# Nanobody edits at a helical site on a YlbF family regulator

The target was a YlbF family regulator from Ruminococcus, possibly a single domain of the full protein. Its binding site was almost entirely helical, mixing aromatic and aliphatic side chains with glutamines and charged residues.

Target sequence: MTEVEAAVRQLGKAIQADPRYQAYWKAKTDNDADTELQENIQAFNLKKMSYQHETKKLEENRNPEKLEKLEQEIQALYLQIMENPNMQAFDTAKQAMNMMMQEVDTILSLCANGEDPDRCHPDLTNCTGNCSSCGGCH

Starting nanobody (VHH) sequence: QVQLQESGGGLVQPGGSLRLSCAASGSDIRYALMGWYRQAPGKQREPVAISTSGGGALYAEPVKGRFTISRDNAQNKVYLQMNSLKPEDTAVYYCWLLNLVDDAESWGQGTQVTVSS

Backbone model:
Amino acid sequence: MTEVEAAVRQLGKAIQADPRYQAYWKAKTDNDADTELQENIQAFNLKKMSYQHETKKLEENRNPEKLEKLEQEIQALYLQIMENPNMQAFDTAKQAMNMMMQEVDTILSLCANGEDPDRCHPDLTNCTGNCSSCGGCH
Amino acid sequence: QVQLQESGGGLVQPGGSLRLSCAASGSDIRYALMGWYRQAPGKQREPVAISTSGGGALYAEPVKGRFTISRDNAQNKVYLQMNSLKPEDTAVYYCWLLNLVDDAESWGQGTQVTVSS
């Protein structure tokens, strides 16, 4: 095992010990156990599939009343899903987990480009909503 | 690639009104749900209003009767008319789009709404 491989495995252990990782998997467990939420997500996905199938037909063969009904049903299910407290908690925890992984990816990329590993920092303080390109060593 | 640009936020007194606007580019909103989310400091992001392509609107309970969502499919825009504003409406408001054909979700950068005396 190379030194790089050994360090990556230690990083994996540190990630799994991080509170953001632990909160993500707890929120995922609570989300998966919410039966009403999971039924609404399944219905939402099936109705989106039906919508997509209809829109792939030639325009003259599409049923506009069917598309309108599906869109209203998708809208109603989406609001129910996004108002669900377990879904809101899962979304928040997922965002925190994703930001942690983005920090890791950014630091590794900066190091690979010659930046000092002890001094480089992702600059996520100026990112609102989307931090995929933020970063730089100070 | 879809881009959403919000405008119309600002500072307003309680009981006042604001109108938010969101311009979409890179997607035909006639095949999309569009709407607004908000996030207050220290709180989870929450849905506010959703509009279908046909103009059907649904609202979260705290804003029913005070907020009206509308859209202009020809100009690829969605609007949120906010009346009777309360301090609890203070948040960053995000335009949101779900393309129903390809399942792509897009978010705007957000616009600050502050309701304070």
């Amino acid at each position: 095992m190379t030194e790089v491989e050994a360090a990556v495995r230690q990083l994996g252990k540190a990630i799994q010990a991080d509170p953001r990782y632990q909160a993500y998997w707890k929120a995922k467990t609570d989300n998966d156990a919410d039966t009403e939420l999971q039924e609404n997500i399944q219905a939402f996905n099936l109705k989106k599939m039906s919508y997509q199938h209809e829109t792939k037909k030639l325009e003259e063969n599409r049923n506009p009343e069917k598309l309108e009904k599906l869109e209203q049903e998708i809208q109603a299910l989406y609001l129910q899903i996004m108002e669900n407290p377990n879904m809101q908690a899962f979304d928040t925890a997922k965002q925190a987990m994703n930001m942690m992984m983005q920090e890791v990816d950014t630091i590794l990329s900066l190091c690979a480009n010659g930046e000092d590993p002890d001094r480089c920092h992702p600059d996520l303080t100026n990112c609102t909503g989307n931090c995929s390109s933020c970063g730089g060593c100070h | 690639q879809v881009q959403l640009q919000e405008s119309g936020g600002g500072l307003v007194q309680p009981g006042g009104s604001l109108r938010l606007s969101c311009a979409a580019s890179g997607s035909d909103i006639r095949y999309a749900l569009m709407g607004w989310y908000r996030q207050a400091p220290g709180k989870q992001r929450e849905p506010v209003a959703i509009s279908t392509s046909g103009g059907g609107a649904l609202y979260a309970e705290p804003v029913k009767g005070r907020f009206t969502i509308s859209r202009d499919n020809a100009q690829n825009k969605v609007y949120l008319q906010m009346n009777s504003l309360k301090p609890e409406d203070t948040a960053v408001y995000y335009c949101w789009l779900l393309n129903l054909v390809d399942d792509a979700e897009s978010w705007g950068q957000g616009t600050q709404v502050t309701v304070s005396s």

Numbering runs sequentially along each chain and follows no antibody scheme. At the start, the nanobody's CDR2 lay along target Glu71 to Leu79, its CDR3 reached target Lys48, Tyr51 and Gln52, and CDR3 and framework residues met at target Tyr78.

All structures and outcomes below were predicted, and none was measured. Each mutant was made from and compared with the baseline, the best design up to that point.

## G56R

G56R, in CDR2, was computed to be favorable. Gly56 had only a backbone hydrogen bond to target Gln75. Arginine kept that bond and added packing against target Gln72, a surface that glycine had no side chain to reach, which probably accounted for the gain. This mutant became the baseline.

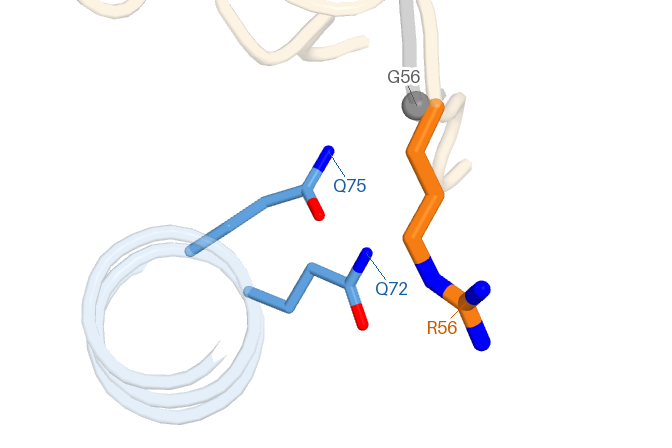
G56R near target Gln72 and Gln75, with the old side chain in gray, the new one in orange and target residues in blue. Throughout, dashed lines are the polar contacts of just the one model drawn; the text goes by what most predictions agree on, which may be fewer bonds.

## S53T

With S53T in CDR2, computed binding went down sharply. Ser53 had hydrogen-bonded to target Glu71 through its backbone and side chain, whereas the mutant could not be docked with confidence. Threonine retains a hydroxyl, so its extra methyl group was the likely obstacle.

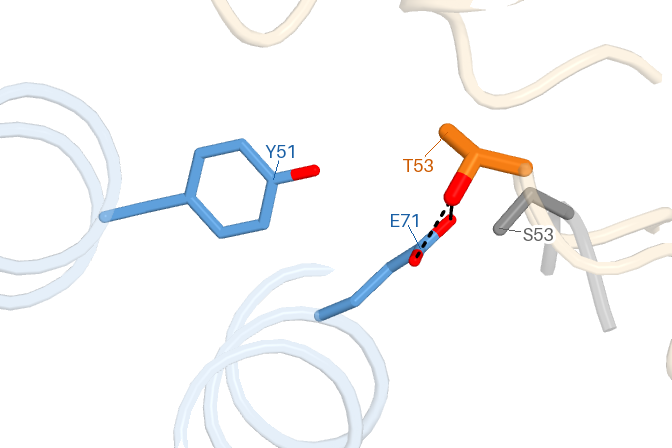
S53T beside target Tyr51 and Glu71.

## S53R/R56Y/D103P

The S53R/R56Y/D103P mutant, edited in CDR2 and CDR3, was expected to be a far weaker binder. No reliable pose emerged. The edits removed the serine bonded to target Glu71, the arginine resting on target Gln72 and the aspartate salt-bridged to target Lys48, and their effects could not be separated.

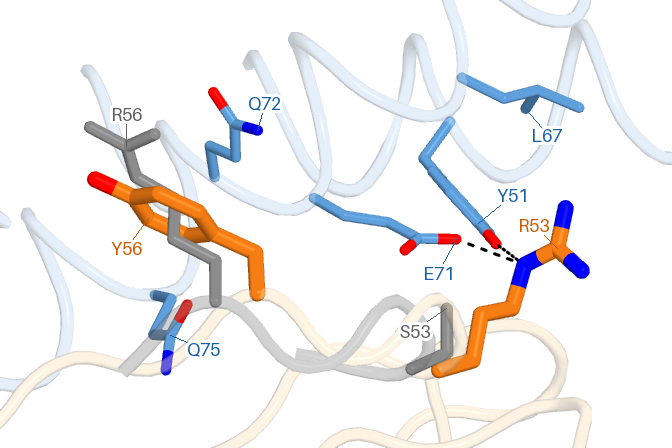
S53R and R56Y with target Tyr51, Leu67, Glu71, Gln72 and Gln75.

## S51Y

S51Y, in CDR2, was computed to be highly unfavorable. Ser51 had only grazed target Gln75, yet tyrosine left the complex without a dependable pose. So small a contact did not explain the loss, although the ring may have crowded the loop.

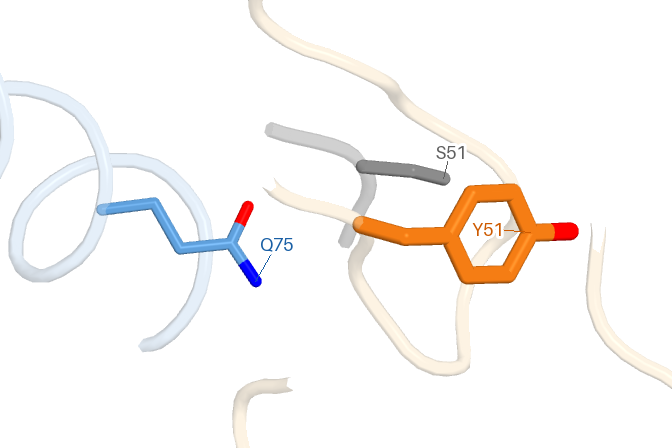
S51Y next to target Gln75.

## V101I

Computed binding was essentially unchanged by V101I in CDR3. Val101 had lightly brushed target Gln52 and Thr55. The longer isoleucine packed against Thr55, and nanobody Asp103 gained a hydrogen bond to Gln52, but these additions brought no clear benefit. The baseline kept valine.

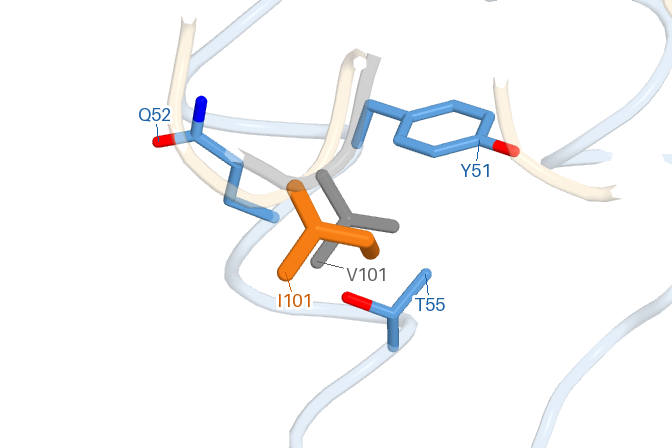
V101I with target Tyr51, Gln52 and Thr55.

## W96Y

W96Y, at the base of CDR3, was expected to give a much weaker binder. Trp96 had packed against target Tyr78, but tyrosine made no lasting target contact and the nanobody bound in another pose. The smaller ring apparently could not stand in for the broad indole.

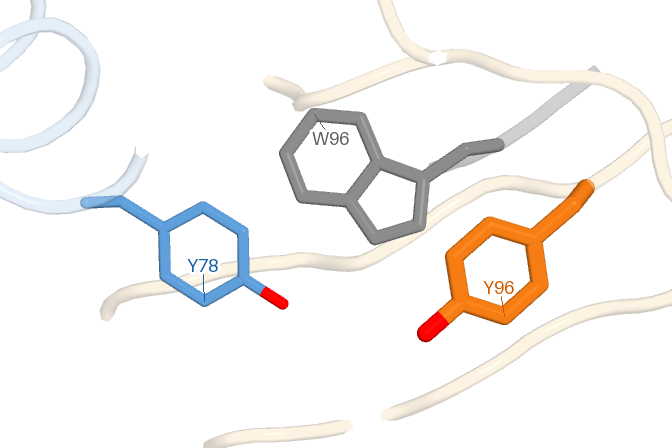
W96Y beside target Tyr78.

## V101Y

Computed binding dropped steeply with V101Y in CDR3. Where valine had skimmed target Gln52 and Thr55, tyrosine packed on target Tyr51 and Thr55 and made a backbone hydrogen bond to Gln52. Those contacts came in an altered pose, suggesting that the original arrangement could accommodate isoleucine but not a large ring.

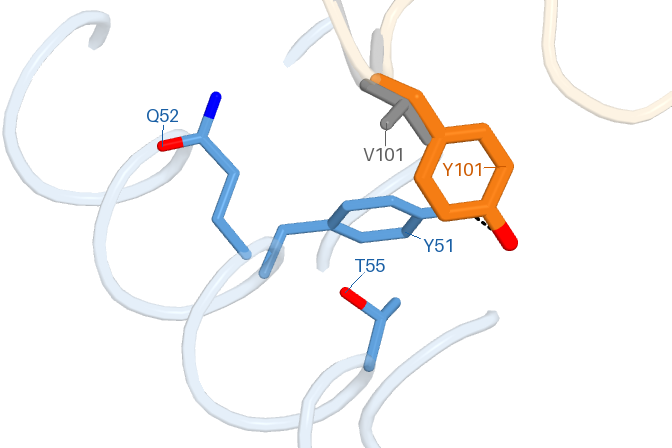
V101Y with target Tyr51, Gln52 and Thr55.

## L58F

The CDR2 edit L58F was computed to be unfavorable. Leu58 had rested on target Gln75 and Ala76. The pose shifted, and phenylalanine lay farther along the target, against Met82 and Glu83. Its rigid ring probably fitted the original patch less well than leucine did.

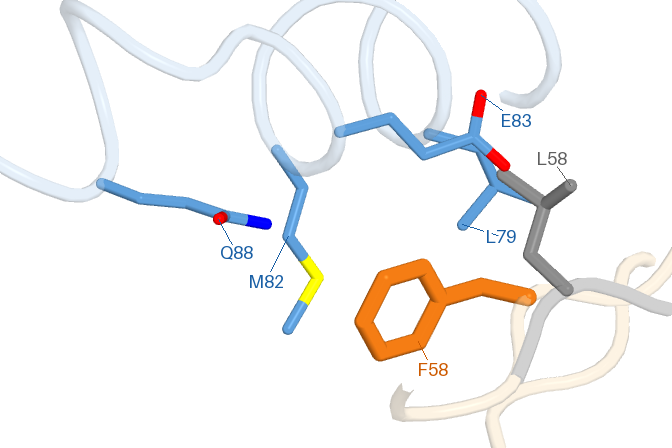
L58F with target Leu79, Met82, Glu83 and Gln88, the earlier binder being superimposed on the mutant's pose.

## L33K/D103W/S106G

For L33K/D103W/S106G, spanning CDR1 and CDR3, computed binding went down a long way. The mutant had no trustworthy pose. Lysine put a charge where Leu33 had packed on target Glu71 and Gln75, and tryptophan removed the charge that paired Asp103 with target Lys48. Ser106 had made no persistent contact. No single edit could be assigned the loss.

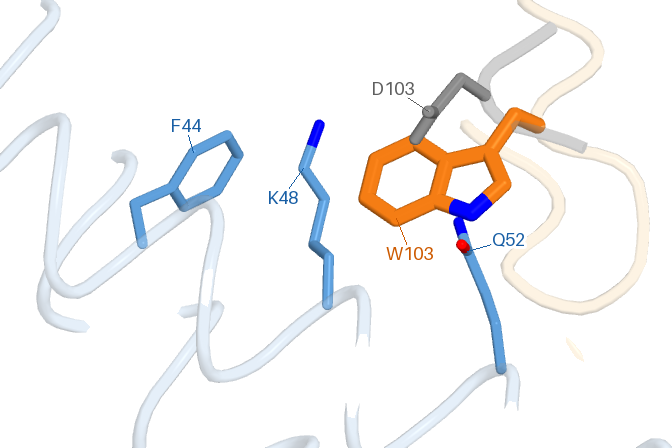
D103W near target Phe44, Lys48 and Gln52, with the mutant superimposed on the baseline's pose.

## Y31R/R56K/L100V

Y31R/R56K/L100V, with an edit in each CDR, was computed to be strongly unfavorable. The nanobody settled in a different pose. Tyr31 had been marginally in touch with target Tyr51 and Arg62, while Arg31 formed a salt bridge with target Glu71. Lys56 packed on target Leu79, giving up Gln72 and Gln75.

Leu100 had packed on target Tyr51 and Glu71, with a backbone bond to Gln52. Val100 instead met target Phe44, Ile74 and Tyr78, with a backbone bond to Lys48. The new contacts evidently did not compensate for the old arrangement.

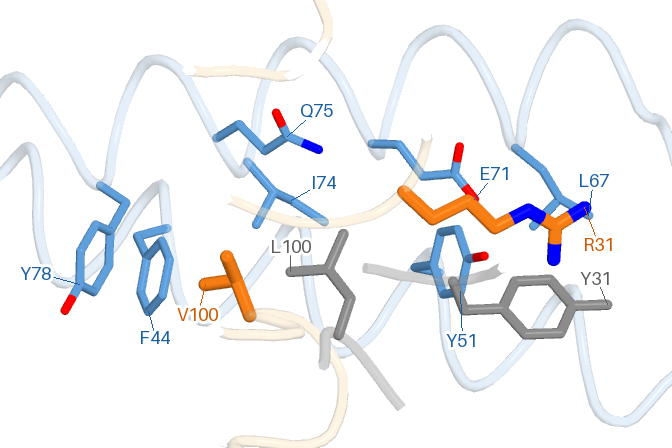
L100V and Y31R among target Phe44, Tyr51, Glu71, Ile74 and Tyr78.

## S53Q

The CDR2 mutant S53Q was expected to be a far weaker binder. No credible pose was found. Glutamine can donate hydrogen bonds, but it was probably too long to reproduce serine's close approach to target Glu71.

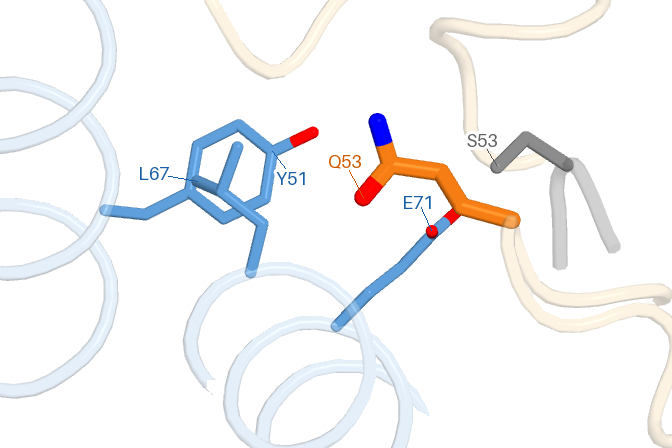
S53Q near target Tyr51, Leu67 and Glu71, overlaid on the baseline's pose.

## S53V

S53V, also in CDR2, sent computed binding sharply down. Its placement on the target was uncertain. Valine branches like threonine and lacks the hydroxyl that serine offered target Glu71. Together, the single edits here suggested a need for a very small polar side chain.

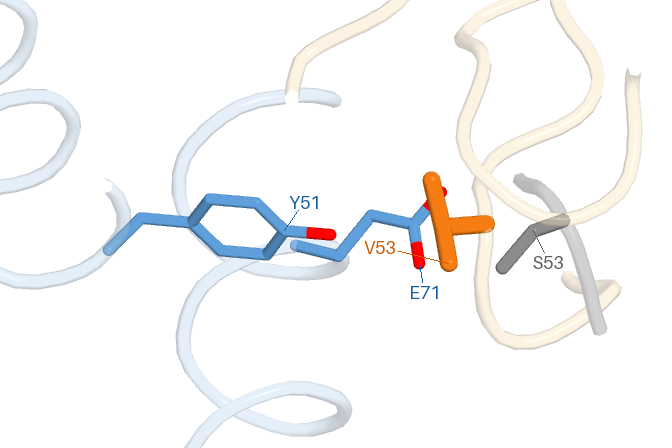
S53V near target Tyr51 and Glu71, overlaid on the baseline's pose.

## I50N

I50N, in CDR2, was computed to be roughly neutral. Ile50 had packed on target Gln75, Tyr78 and Leu79. Asparagine kept the packing and backbone bond at Gln75 and added a side-chain hydrogen bond there, but lost the other packing.

Nanobody Leu100 gained contact with target Ile74 and lost its backbone bond to Gln52, while nanobody Tyr37 lost its bond to Tyr78. Gains and losses appeared to cancel, and isoleucine was retained.

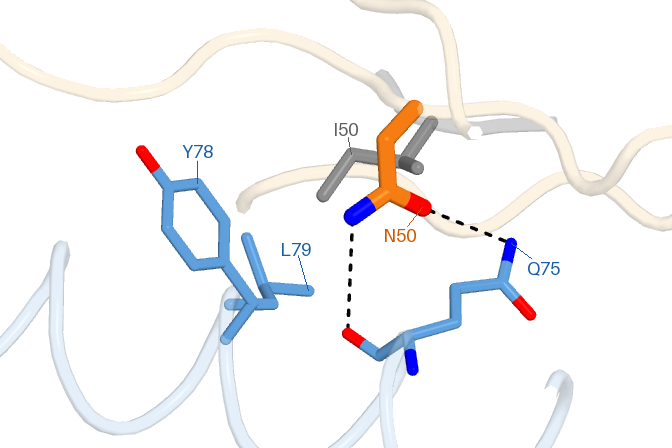
I50N with target Gln75, Tyr78 and Leu79.

## I29T/R56S/A104K

Computed binding went up with I29T/R56S/A104K, which touched all three CDRs. Nanobody positions 29 and 104 had no stable target contact before or after. Ser56 preserved arginine's packing on target Gln72 and its backbone bond to Gln75, so a long, charged side chain was not needed for either.

Nearby, nanobody Thr52 and the backbone of Gly54 gained hydrogen bonds to target Glu68. These may have outweighed the packing lost by nanobody Leu33, Gln44 and Ile50 on target Glu71, Thr92 and Leu79, respectively. No edit could be credited alone, and all three entered the baseline.

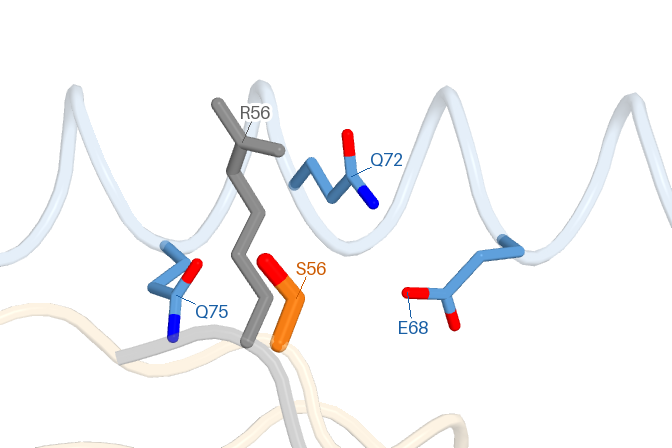
R56S with target Glu68, Gln72 and Gln75.

## W96V

W96V, at the base of CDR3, was computed to be very unfavorable. Trp96 had both packed on and hydrogen-bonded to target Tyr78, and the valine mutant yielded no convincing pose. As with tyrosine, a smaller side chain seemed unable to replace the indole.

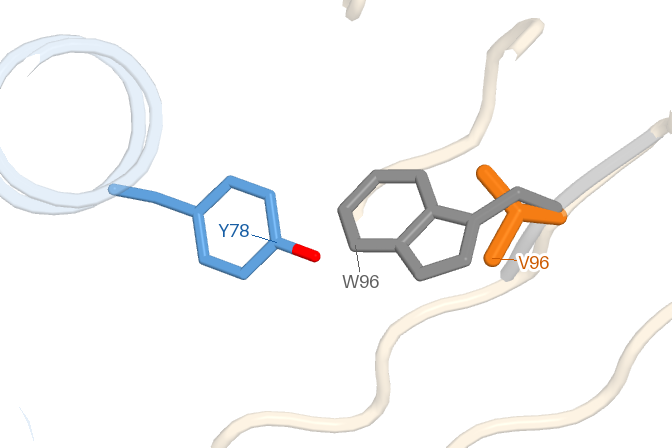
W96V beside target Tyr78, overlaid on the baseline's pose.

## R30K

The R30K mutant, edited in CDR1, was expected to bind about as well as the baseline. Lysine preserved the salt bridge to target Glu59, suggesting that either positive side chain could serve. Arginine's close approach to the like-charged target Arg62 disappeared without evident benefit, and Arg30 stayed.

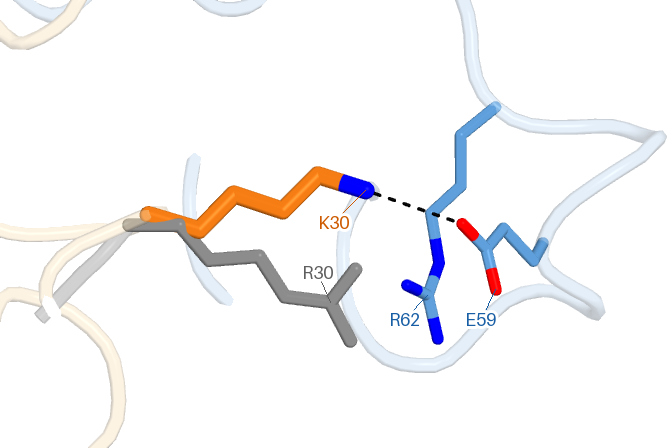
R30K with target Glu59 and Arg62.

## Y31L/S53R/V101I

Y31L/S53R/V101I, distributed over the three CDRs, was expected to give a much weaker binder. Tyr31 had packed on target Tyr51 and Thr55 and hydrogen-bonded to Arg62, whereas leucine only grazed Tyr51. Arg53 replaced serine's hydrogen bonds to target Glu71 with packing and a salt bridge, and the CDR2 bonds to target Glu68 were lost.

Ile101 added packing on target Tyr51 but lacked valine's backbone bond to Gln52. Because V101I alone had been neutral on an earlier baseline, the other two edits were the likelier causes.

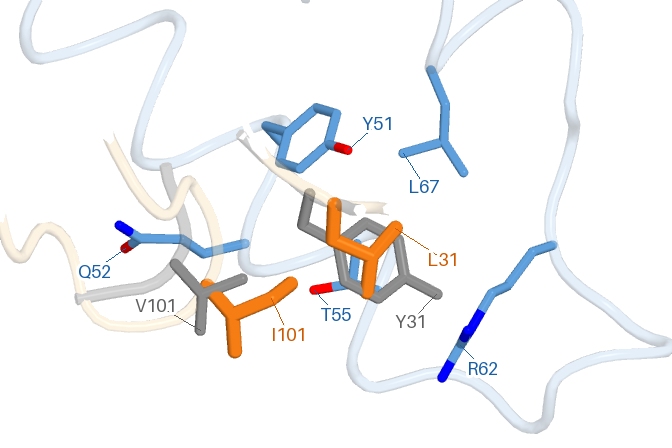
Y31L and V101I with target Tyr51, Gln52, Thr55, Arg62 and Leu67.

## The best design

The best design carried I29T/G56S/A104K relative to the start, with position 56 having passed through arginine. It was expected to be a far stronger binder than the starting nanobody, although its interface was predicted with only moderate confidence.

Final sequence: QVQLQESGGGLVQPGGSLRLSCAASGSDTRYALMGWYRQAPGKQREPVAISTSGGSALYAEPVKGRFTISRDNAQNKVYLQMNSLKPEDTAVYYCWLLNLVDDKESWGQGTQVTVSS

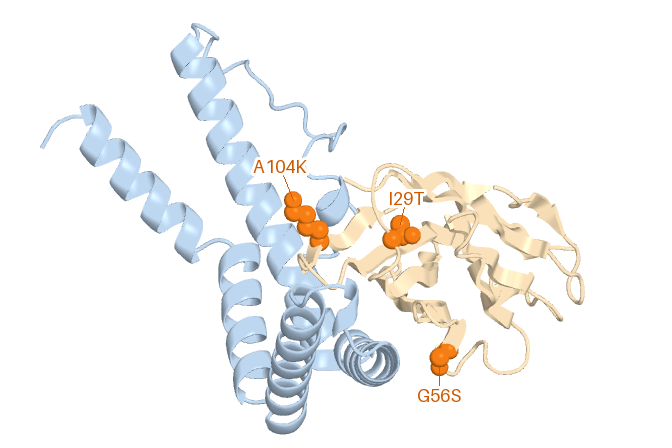
The final complex, with the target in pale blue, the nanobody in pale orange and side chains that differ from the start as orange spheres.

## What the predictions favored

The predictions favored a close fit of CDR2 along the target helix bearing Glu68, Glu71, Gln72 and Gln75. This meant serine at nanobody position 53 for Glu71, a small residue at 51, and leucine over phenylalanine at 58. Serine or arginine at 56 covered Gln72, while Thr52 and the Gly54 backbone bonded to Glu68. Position 50 accepted isoleucine or asparagine.

Target Tyr78 was best served by tryptophan at nanobody position 96, with hydrogen bonds also coming from nanobody Tyr37 and Glu105. Around target Tyr51 and Thr55, the favored design used Tyr31, Leu100 and a modest aliphatic residue at 101. It paired a positive side chain at 30 with target Glu59, and Asp103 with target Lys48. Nanobody positions 31, 100 and 103 were only edited in combinations, so their requirements remained less certain.

The predictions argued against enlarging Ser53, shrinking Trp96 or placing aromatic rings at nanobody positions 51, 58 and 101. New contacts did not improve computed binding when they came with a displaced pose.